Mutating an antibody Fv against Geodia barretti cathepsin L

The target is cathepsin L from Geodia barretti: MSGSVAVPTGDEKELQAAVASVGPVAVAVDGRNKAFRYYSSGVYDASRCSSSNIQHAMVVTGYGTFSGKDYWLVKNSWGSHWGMEGYILMSRNQYNQCGIATDASYPTL

The starting Fv, numbered sequentially along each chain, is: VH: QVQLQQSGAELSKPGASVKMSCKASGYDMFMGRMHWIKQRPGQGLEWIGYITKFFDKIEYNQNFKDKATLTADKSSSTAYMELSSLTSEDSAVYYCARLKGPEDYWGQGTTLTVSS VL: DIQLTQSPSSLAVSAGDNVTMSCKSSQSLLDEDIEMENLAWYQQKPGQSPKLLIYWADDRESGVPDRFTGSGSGTDFTLTISRVQVEDLAIYYCHQFEYSSTFGGGTKLEIK

Folding the sequences together gives this model.
């Protein structure tokens, strides 16, 4: 591993391009809201999370659209009983919600 | 508004198979787990398994892995459970349910009677 | 496999009484990452589907009266019903999702 590449801060289009080209991208989000802990399914759309105060590390593994809602497919570290088999669908292209694109990076090989 | 509508009562003979349905409205079963639960008359709740179509994942209670087959059809938002090699022990009410609060929802139940 | 043991199996009380019932798990239901207990309580009235009362051990579902209180942690959980009313006649089940899904055997509440 020769280094890492940071996605331009808050740039969800560049995050999407990175995920499409290299696969998994490390991110951090604001995961403090109880709605995040209670997440079970659907596209997560938090009305009160910070795009800058981010503290919870996860991995974006994909993206898509479901019922007109764009999402990031994000792998959490809380086991398969949380969320959608250990994943969360987080809102995509909604003003960098919860800081999904604030501190995104991937390794170079 | 979320509703889980189950198919009607079934009367079957030992050794046969039966397939029952659970149609979801106001809720996309594609993304979440759909559970099936058995309750014999006067008995408690027994978890059968779940299916989640988004990941094509099915998990069975070990006691039901050779008895029940869970499937789902995304386009009709309908989950199915097939019970095979029926015996009198299979006579019960069967529920489909989304289990994991909040937004917990249960179907009305399908009564299966197996009689010789 | 996690086993949930409920006690008592049944009880009969007068309207207005307070009741307490127990659910004990063979393994801890605390999810240390989420810091929440993966335990729910259900009410099943005669002839009806089960209805969620309490999730995450102590969070009351919307529309459930405040006389229903969930408590406990780890392996020991309690449902308390204060000022029991005639319509509380039901079987109460605890349920866990920490591993595979499991229901307790139930506690039947009768009102004299």
């Amino acid at each position: 591993m020769s280094g890492s590449v940071a996605v331009p801060t808050g740039d969800e289009k560049e995050l999407q391009a990175a995920v499409a080209s290299v696969g998994p991208v490390a991110v951090a989000v604001d995961g403090r809201n109880k709605a995040f802990r209670y997440y079970s399914s659907g596209v997560y759309d938090a009305s009160r999370c910070s795009s800058s105060n981010i503290q919870h590390a996860m991995v974006v593994t994909g993206y898509g659209t479901f019922s007109g809602k764009d999402y990031w497919l994000v792998k959490n570290s809380w086991g398969s009983h949380w969320g959608m088999e250990g994943y969360i669908l987080m809102s995509r292209n909604q003003y960098n919600q919860c800081g999904i694109a604030t501190d995104a990076s991937y390794p170079t090989l | 508004q979320v509703q889980l509508q189950q198919s009607g009562a079934e009367l079957s003979k030992p050794g046969a198979s039966v397939k029952m349905s659970c149609k979801a409205s106001g809720y996309d079963m594609f993304m979440g787990r759909m559970h099936w639960i058995k309750q014999r008359p006067g008995q408690g709740l027994e978890w059968i398994g779940y299916i989640t179509k988004f990941f094509d994942k099915i998990e069975y209670n070990q006691n039901f892995k050779d008895k029940a087959t869970l499937t789902a059809d995304k386009s009709s938002s309908t989950a199915y459970m097939e019970l095979s090699s029926l015996t009198s022990e299979d006579s019960a009410v069967y529920y489909c349910a989304r289990l994991k609060g909040p937004e917990d929802y249960w179907g009305q139940g399908t009564t299966l009677t197996v009689s010789s | 496999d996690i086993q949930l043991t409920q006690s008592p199996s049944s009880l009969a009380v007068s309207a207005g009484d307070n009741v307490t019932m127990s659910c004990k798990s063979s393994q801890s239901l605390l999810d240390e990452d989420i810091e929440m207990e993966n335990l729910a309580w259900y009410q099943q009235k005669p002839g009806q589907s089960p209805k969620l009362l309490i999730y995450w051990a102590d969070d009351r579902e919307s529309g459930v009266p405040d006389r229903f209180t969930g408590s406990g942690s780890g392996t020991d959980f309690t449902l308390t019903i204060s000022r029991v009313q005639v319509e509380d006649l039901a079987i109460y089940y605890c349920h866990q999702f920490e591993y595979s899904s499991t229901f307790g055997g139930g506690t039947k509440l009768e009102i004299k």

All structures and outcomes here are computed predictions, and none is an experimental measurement.

The first step combines VH Asp28→Asn with VL Asp33→Trp. The aspartates rest against target Phe66 and Trp78, respectively. The variant ranks worse than the start, which remains the working design. Both new residues keep those partners, so the larger tryptophan finds no additional one, and VH Met31 loses target Gly42. Either mutation could be responsible.

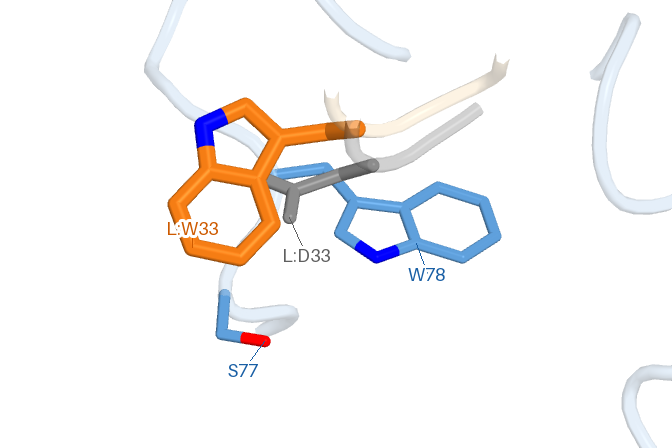
VL Asp33→Trp beside target Ser77 and Trp78, with the old side chain gray, the new one orange and target residues blue. The close-ups each come from a single predicted structure, whose polar contacts are dashed; the text follows the consensus of the predictions, so the two can differ.

Next comes VL Phe97→Ala, in CDR-L3, where the ring only grazes target His81. This ranks better and becomes the working design. Alanine is just as marginal a contact, and VH Lys100 loses its hydrogen bond to the target His81 backbone, so the contacts do not explain the gain.

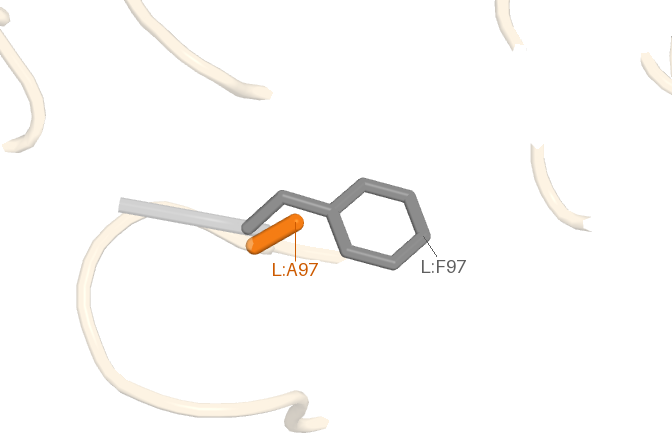
VL Phe97→Ala, with no target residue near enough to draw.

Step three pairs VL Asp31→Glu with VL Tyr55→Met. The aspartate hydrogen-bonds to target His81, and the framework tyrosine lies against target Tyr38. The pair is predicted to bind more weakly and is dropped. Methionine still meets Tyr38, but glutamate loses the hydrogen bond, perhaps because its extra methylene misplaces the carboxylate.

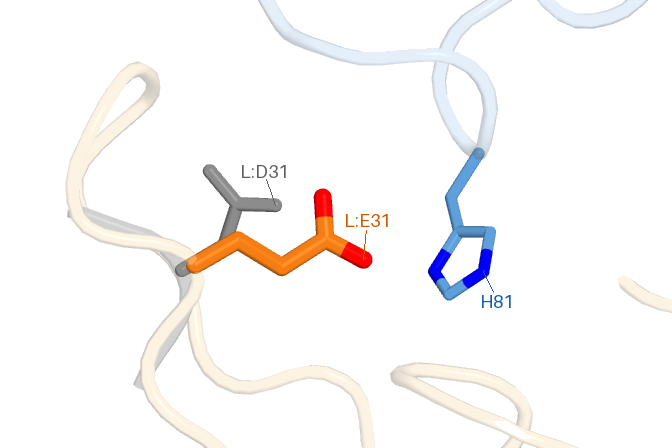
VL Asp31→Glu beside target His81.

Step four makes VH Arg33→Asn and VL Met36→Trp. The arginine forms a salt bridge with target Glu85 and a hydrogen bond to the target Ser80 backbone, while the methionine touches target Tyr38. The result ranks far worse and is discarded. Tryptophan shifts to target Arg37, and asparagine, short and neutral, holds no stable contact. Losing the charge pair is a plausible cause, though it is not tested alone.

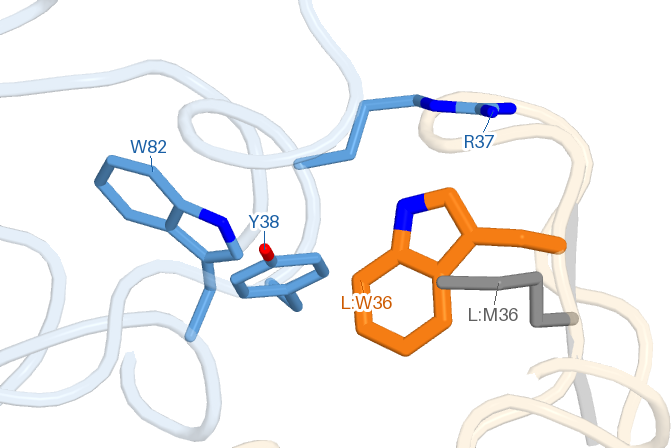
VL Met36→Trp with target Arg37, Tyr38 and Trp82.

In step five, VH Asp28→Val and VH Phe54→His replace residues that lean on target Phe66 and Met84, respectively. The variant greatly underperforms the working design in silico and is set aside. Its complex cannot be modelled reliably, so there are no new contacts to interpret. Polar histidine may suit the greasy surface around Met84 poorly.

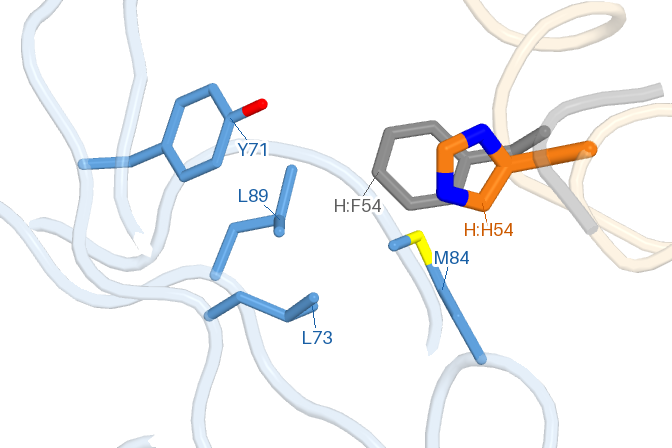
VH Phe54→His with target Tyr71, Leu73, Met84 and Leu89.

Step six tries VH Phe54→Thr with VL Glu98→Ala, replacing the ring on target Met84 and a glutamate that skims target His81. Predicted binding is weaker, and neither is kept. Alanine stays at the fringe of His81, while threonine makes no lasting contact, probably because it is too small to cover the hydrophobic surface.

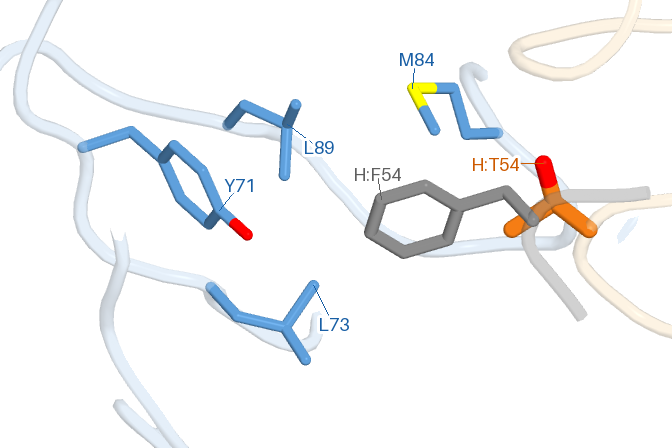
VH Phe54→Thr with target Tyr71, Leu73, Met84 and Leu89.

Step seven introduces VH Tyr50→Phe and VH Arg98→Ile, at residues that hydrogen-bond to target Glu85 and Ser41, respectively. The ranking is about the same, and the working design stands. Both bonds disappear, but VH Tyr27 picks up one to Ser41. The original bonds therefore seem dispensable or replaceable.

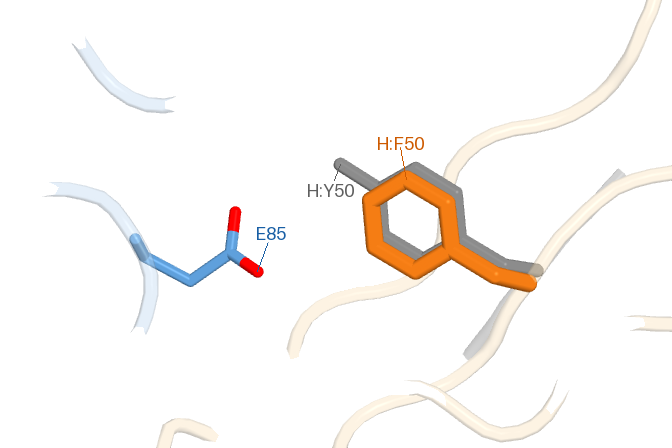
VH Tyr50→Phe beside target Glu85.

Step eight, VL Glu35→Lys, reverses the charge of a residue that brushes target Arg37. Predicted binding is essentially unchanged, and the mutation is not adopted. Lysine has no steady partner, while VL Met36 gains contact with Arg37. Charge at this peripheral position appears to matter little.

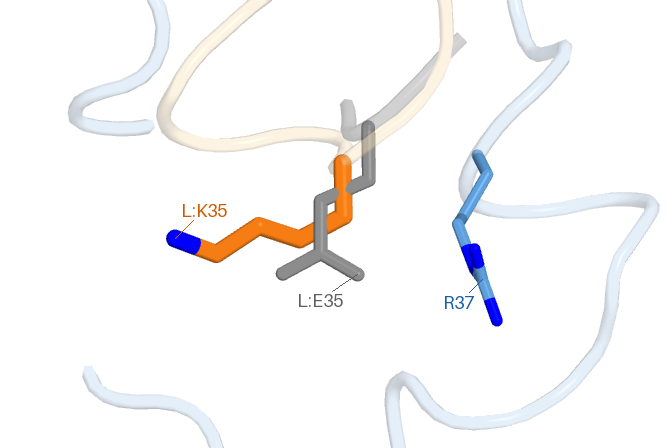
VL Glu35→Lys near target Arg37.

Step nine makes VH Tyr50→His alone, exchanging the side chain whose hydroxyl can donate to target Glu85. It ranks about level with the working design, which is retained. Histidine preserves the hydrogen bond, and VH Thr52 adds another to Glu85. As with phenylalanine, this suggests that hydrogen bonding here has little influence on the outcome.

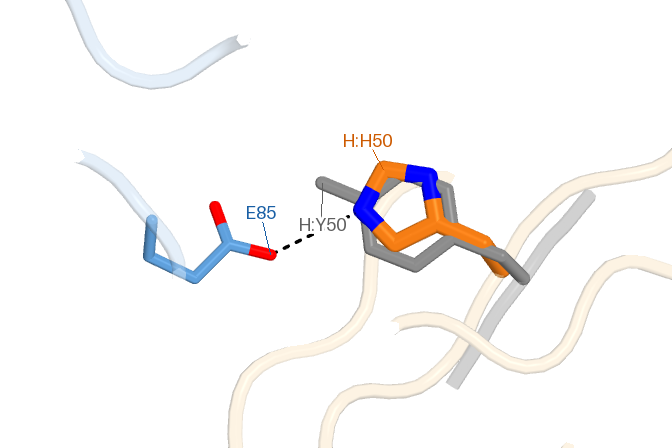
VH Tyr50→His beside target Glu85.

Step ten couples VH Thr52→Leu with VL Glu98→Tyr. The threonine sits against target Glu85, and the glutamate hardly reaches target His81. The pair outperforms the working design in silico, and both mutations carry forward. Leucine spans target Met84 and Glu85, and tyrosine settles against His81. VH Met31 also gains a backbone-to-backbone hydrogen bond with target Gly42 and contacts with target Val43 and Tyr71. Fuller packing probably helps, though the credit cannot be divided.

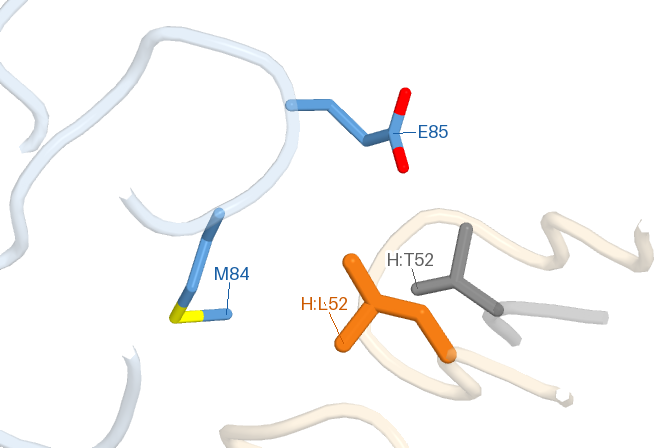
VH Thr52→Leu with target Met84 and Glu85.

Step eleven makes VH Phe30→Val and VH Phe54→Val. The first ring touches target Phe66, and the second now covers target Tyr71, Met84 and Leu89. The variant is predicted to bind far more weakly and is rejected. VH Val30 has no stable contact, VH Val54 scarcely reaches Met84, and VH Met31 loses target Gly42, Val43 and Tyr71. Valine is hydrophobic but seems too short to fill this patch.

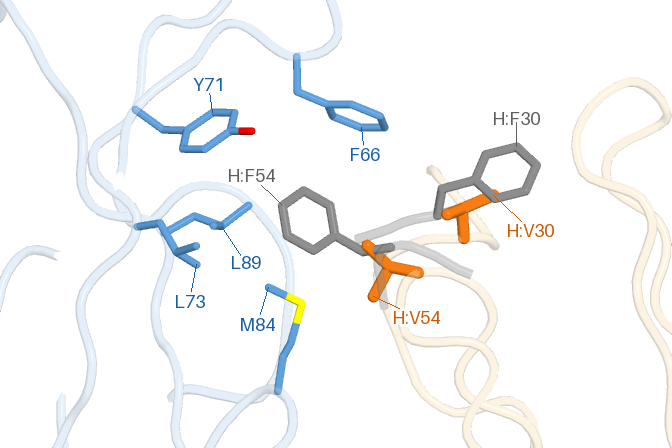
VH Phe54→Val and Phe30→Val with target Phe66, Tyr71, Met84 and Leu89.

Step twelve brings VH Phe30→Glu and VH Met31→Leu. Both old residues touch target Phe66, and the methionine also reaches target Gly42, Val43, Tyr71, Met84 and Leu89. This pair is predicted to bind more tightly and joins the working design. Glutamate still lies against Phe66. Leucine gives up Val43 and Tyr71 but keeps the rest, including the backbone bond to Gly42. The contacts do not account for the gain, although leucine's lower flexibility might contribute. Evidently VH position 30 need not be aromatic.

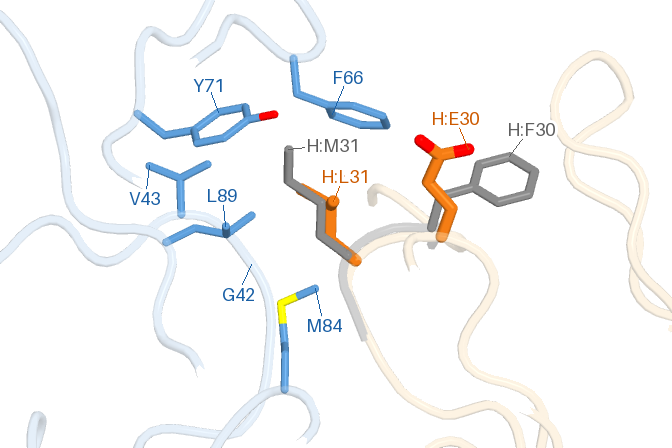
VH Met31→Leu and Phe30→Glu with target Gly42, Phe66, Met84 and Leu89.

In step thirteen, VH Gly101→Tyr accompanies VL Asp33→His. The CDR-H3 glycine lightly touches target Tyr38 and Ser40, and the aspartate rests on target Trp78. The combination ranks worse and is left behind. Histidine adds a hydrogen bond to Trp78, but tyrosine finds no steady partner. VH Leu31 loses its backbone bond, VH Pro102 leaves target Tyr38, and VL Ile34 leaves target Trp82. Bulk in place of glycine may unsettle neighbouring loops.

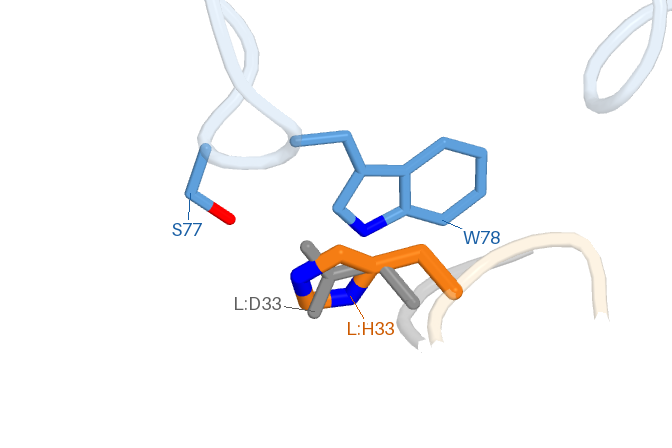
VL Asp33→His beside target Ser77 and Trp78.

Step fourteen joins the same VH Gly101→Tyr to VH Gly32→Leu, at a glycine that just reaches target Ser41. In silico it underperforms by a wide margin, so both glycines stay. Leucine makes no lasting contact, and tyrosine only brushes target Tyr38. VH Leu31 loses its backbone bond and target Met84, and VH Arg33 loses its bond to target Ser80. These loops may need glycine's small size or backbone freedom.

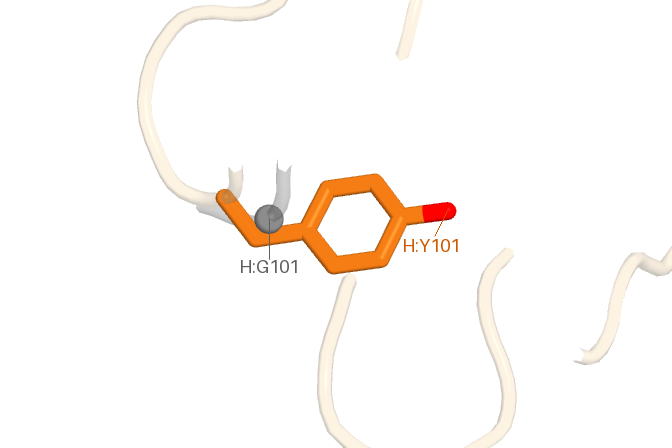
VH Gly101→Tyr, with no target residue close enough to show.

Step fifteen tests VL Asp33→Tyr and VL Tyr55→Ala, whose original side chains meet target Trp78 and Tyr38, respectively. The ranking hardly moves, and the working design is unchanged. The new tyrosine keeps Trp78, while alanine and VH Pro102 both lose Tyr38. Both positions may be tolerant, or opposing effects may cancel.

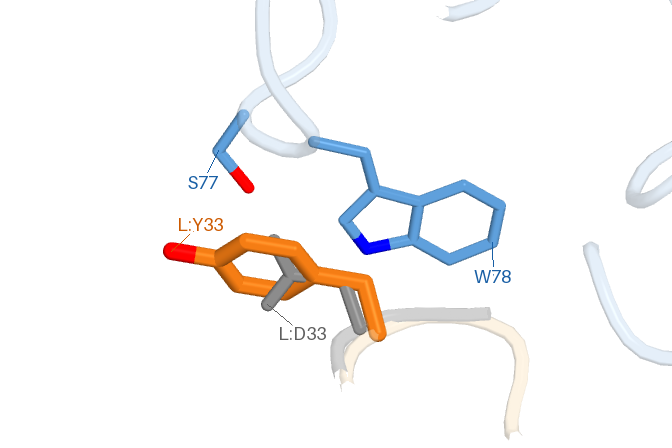
VL Asp33→Tyr beside target Ser77 and Trp78.

Step sixteen adds a hydroxyl with VH Phe55→Tyr and removes one with VL Tyr55→Phe. The VH ring contacts target Met84, Glu85 and Tyr87, and the VL ring contacts target Tyr38. The variant ranks worse and is not kept. VL Phe55 holds Tyr38. VH Tyr55 gains a hydrogen bond to the Met84 backbone but loses Tyr87, and VH Leu52 loses Glu85. The new bond may not repay the disturbed packing.

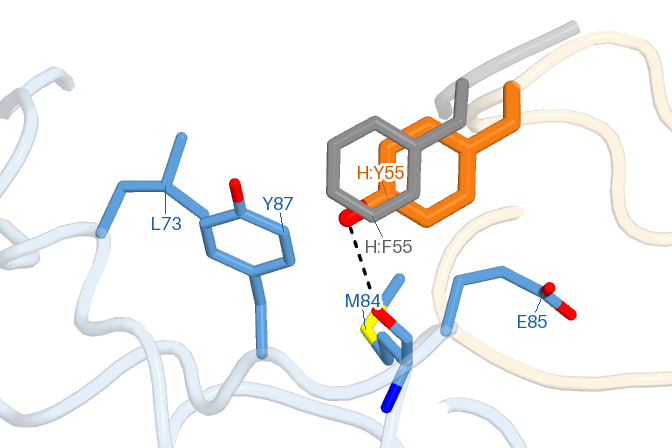
VH Phe55→Tyr with target Leu73, Met84, Glu85 and Tyr87.

The best design overall is the one from step twelve, carrying VH Phe30→Glu, Met31→Leu and Thr52→Leu with VL Phe97→Ala and Glu98→Tyr. It ranks far better than the start, and its interface is modelled with confidence.

Its sequence is: VH: QVQLQQSGAELSKPGASVKMSCKASGYDMELGRMHWIKQRPGQGLEWIGYILKFFDKIEYNQNFKDKATLTADKSSSTAYMELSSLTSEDSAVYYCARLKGPEDYWGQGTTLTVSS VL: DIQLTQSPSSLAVSAGDNVTMSCKSSQSLLDEDIEMENLAWYQQKPGQSPKLLIYWADDRESGVPDRFTGSGSGTDFTLTISRVQVEDLAIYYCHQAYYSSTFGGGTKLEIK

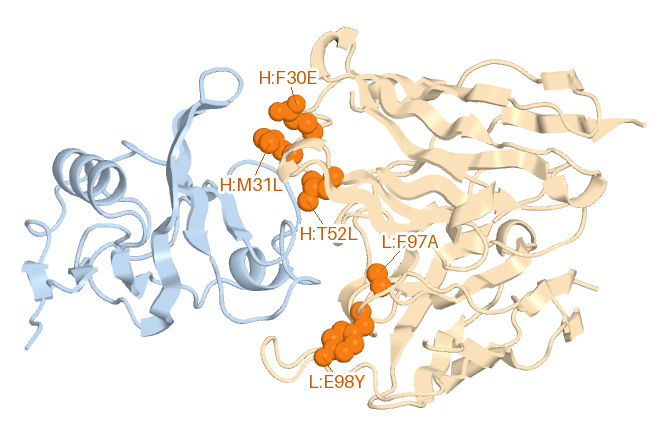
The final complex, with the target pale blue, the binder pale orange and side chains that differ from the start as orange spheres.

Against this target, the predictions favor substantial hydrophobic side chains over the patch formed by target Phe66, Tyr71, Met84, Tyr87 and Leu89. Leucines at VH 31 and 52 and phenylalanines at VH 54 and 55 supply them. Every variant lacking VH Phe54 ranks worse, although each carries a second mutation. Beside this patch, the favored design keeps the long, positive VH Arg33 paired with target Glu85.

On the VL side, the predictions favor a short hydrogen-bonding Asp31 and an aromatic Tyr98 against target His81, with a small residue at VL 97, the only gain traced to a single mutation. VL Ile34 on target Trp78 and Trp82, and VL Trp56 and Asp59 on target Tyr38, also support the modelled interface but are never varied. VH 50 and 98 and VL 35 appear more forgiving.

The predictions argue against small or polar replacements for VH Phe54, against removing the charge of VH Arg33, and against bulk at VH Gly32 and Gly101. They also give no support to gaining a hydrogen bond at the expense of the packing around it.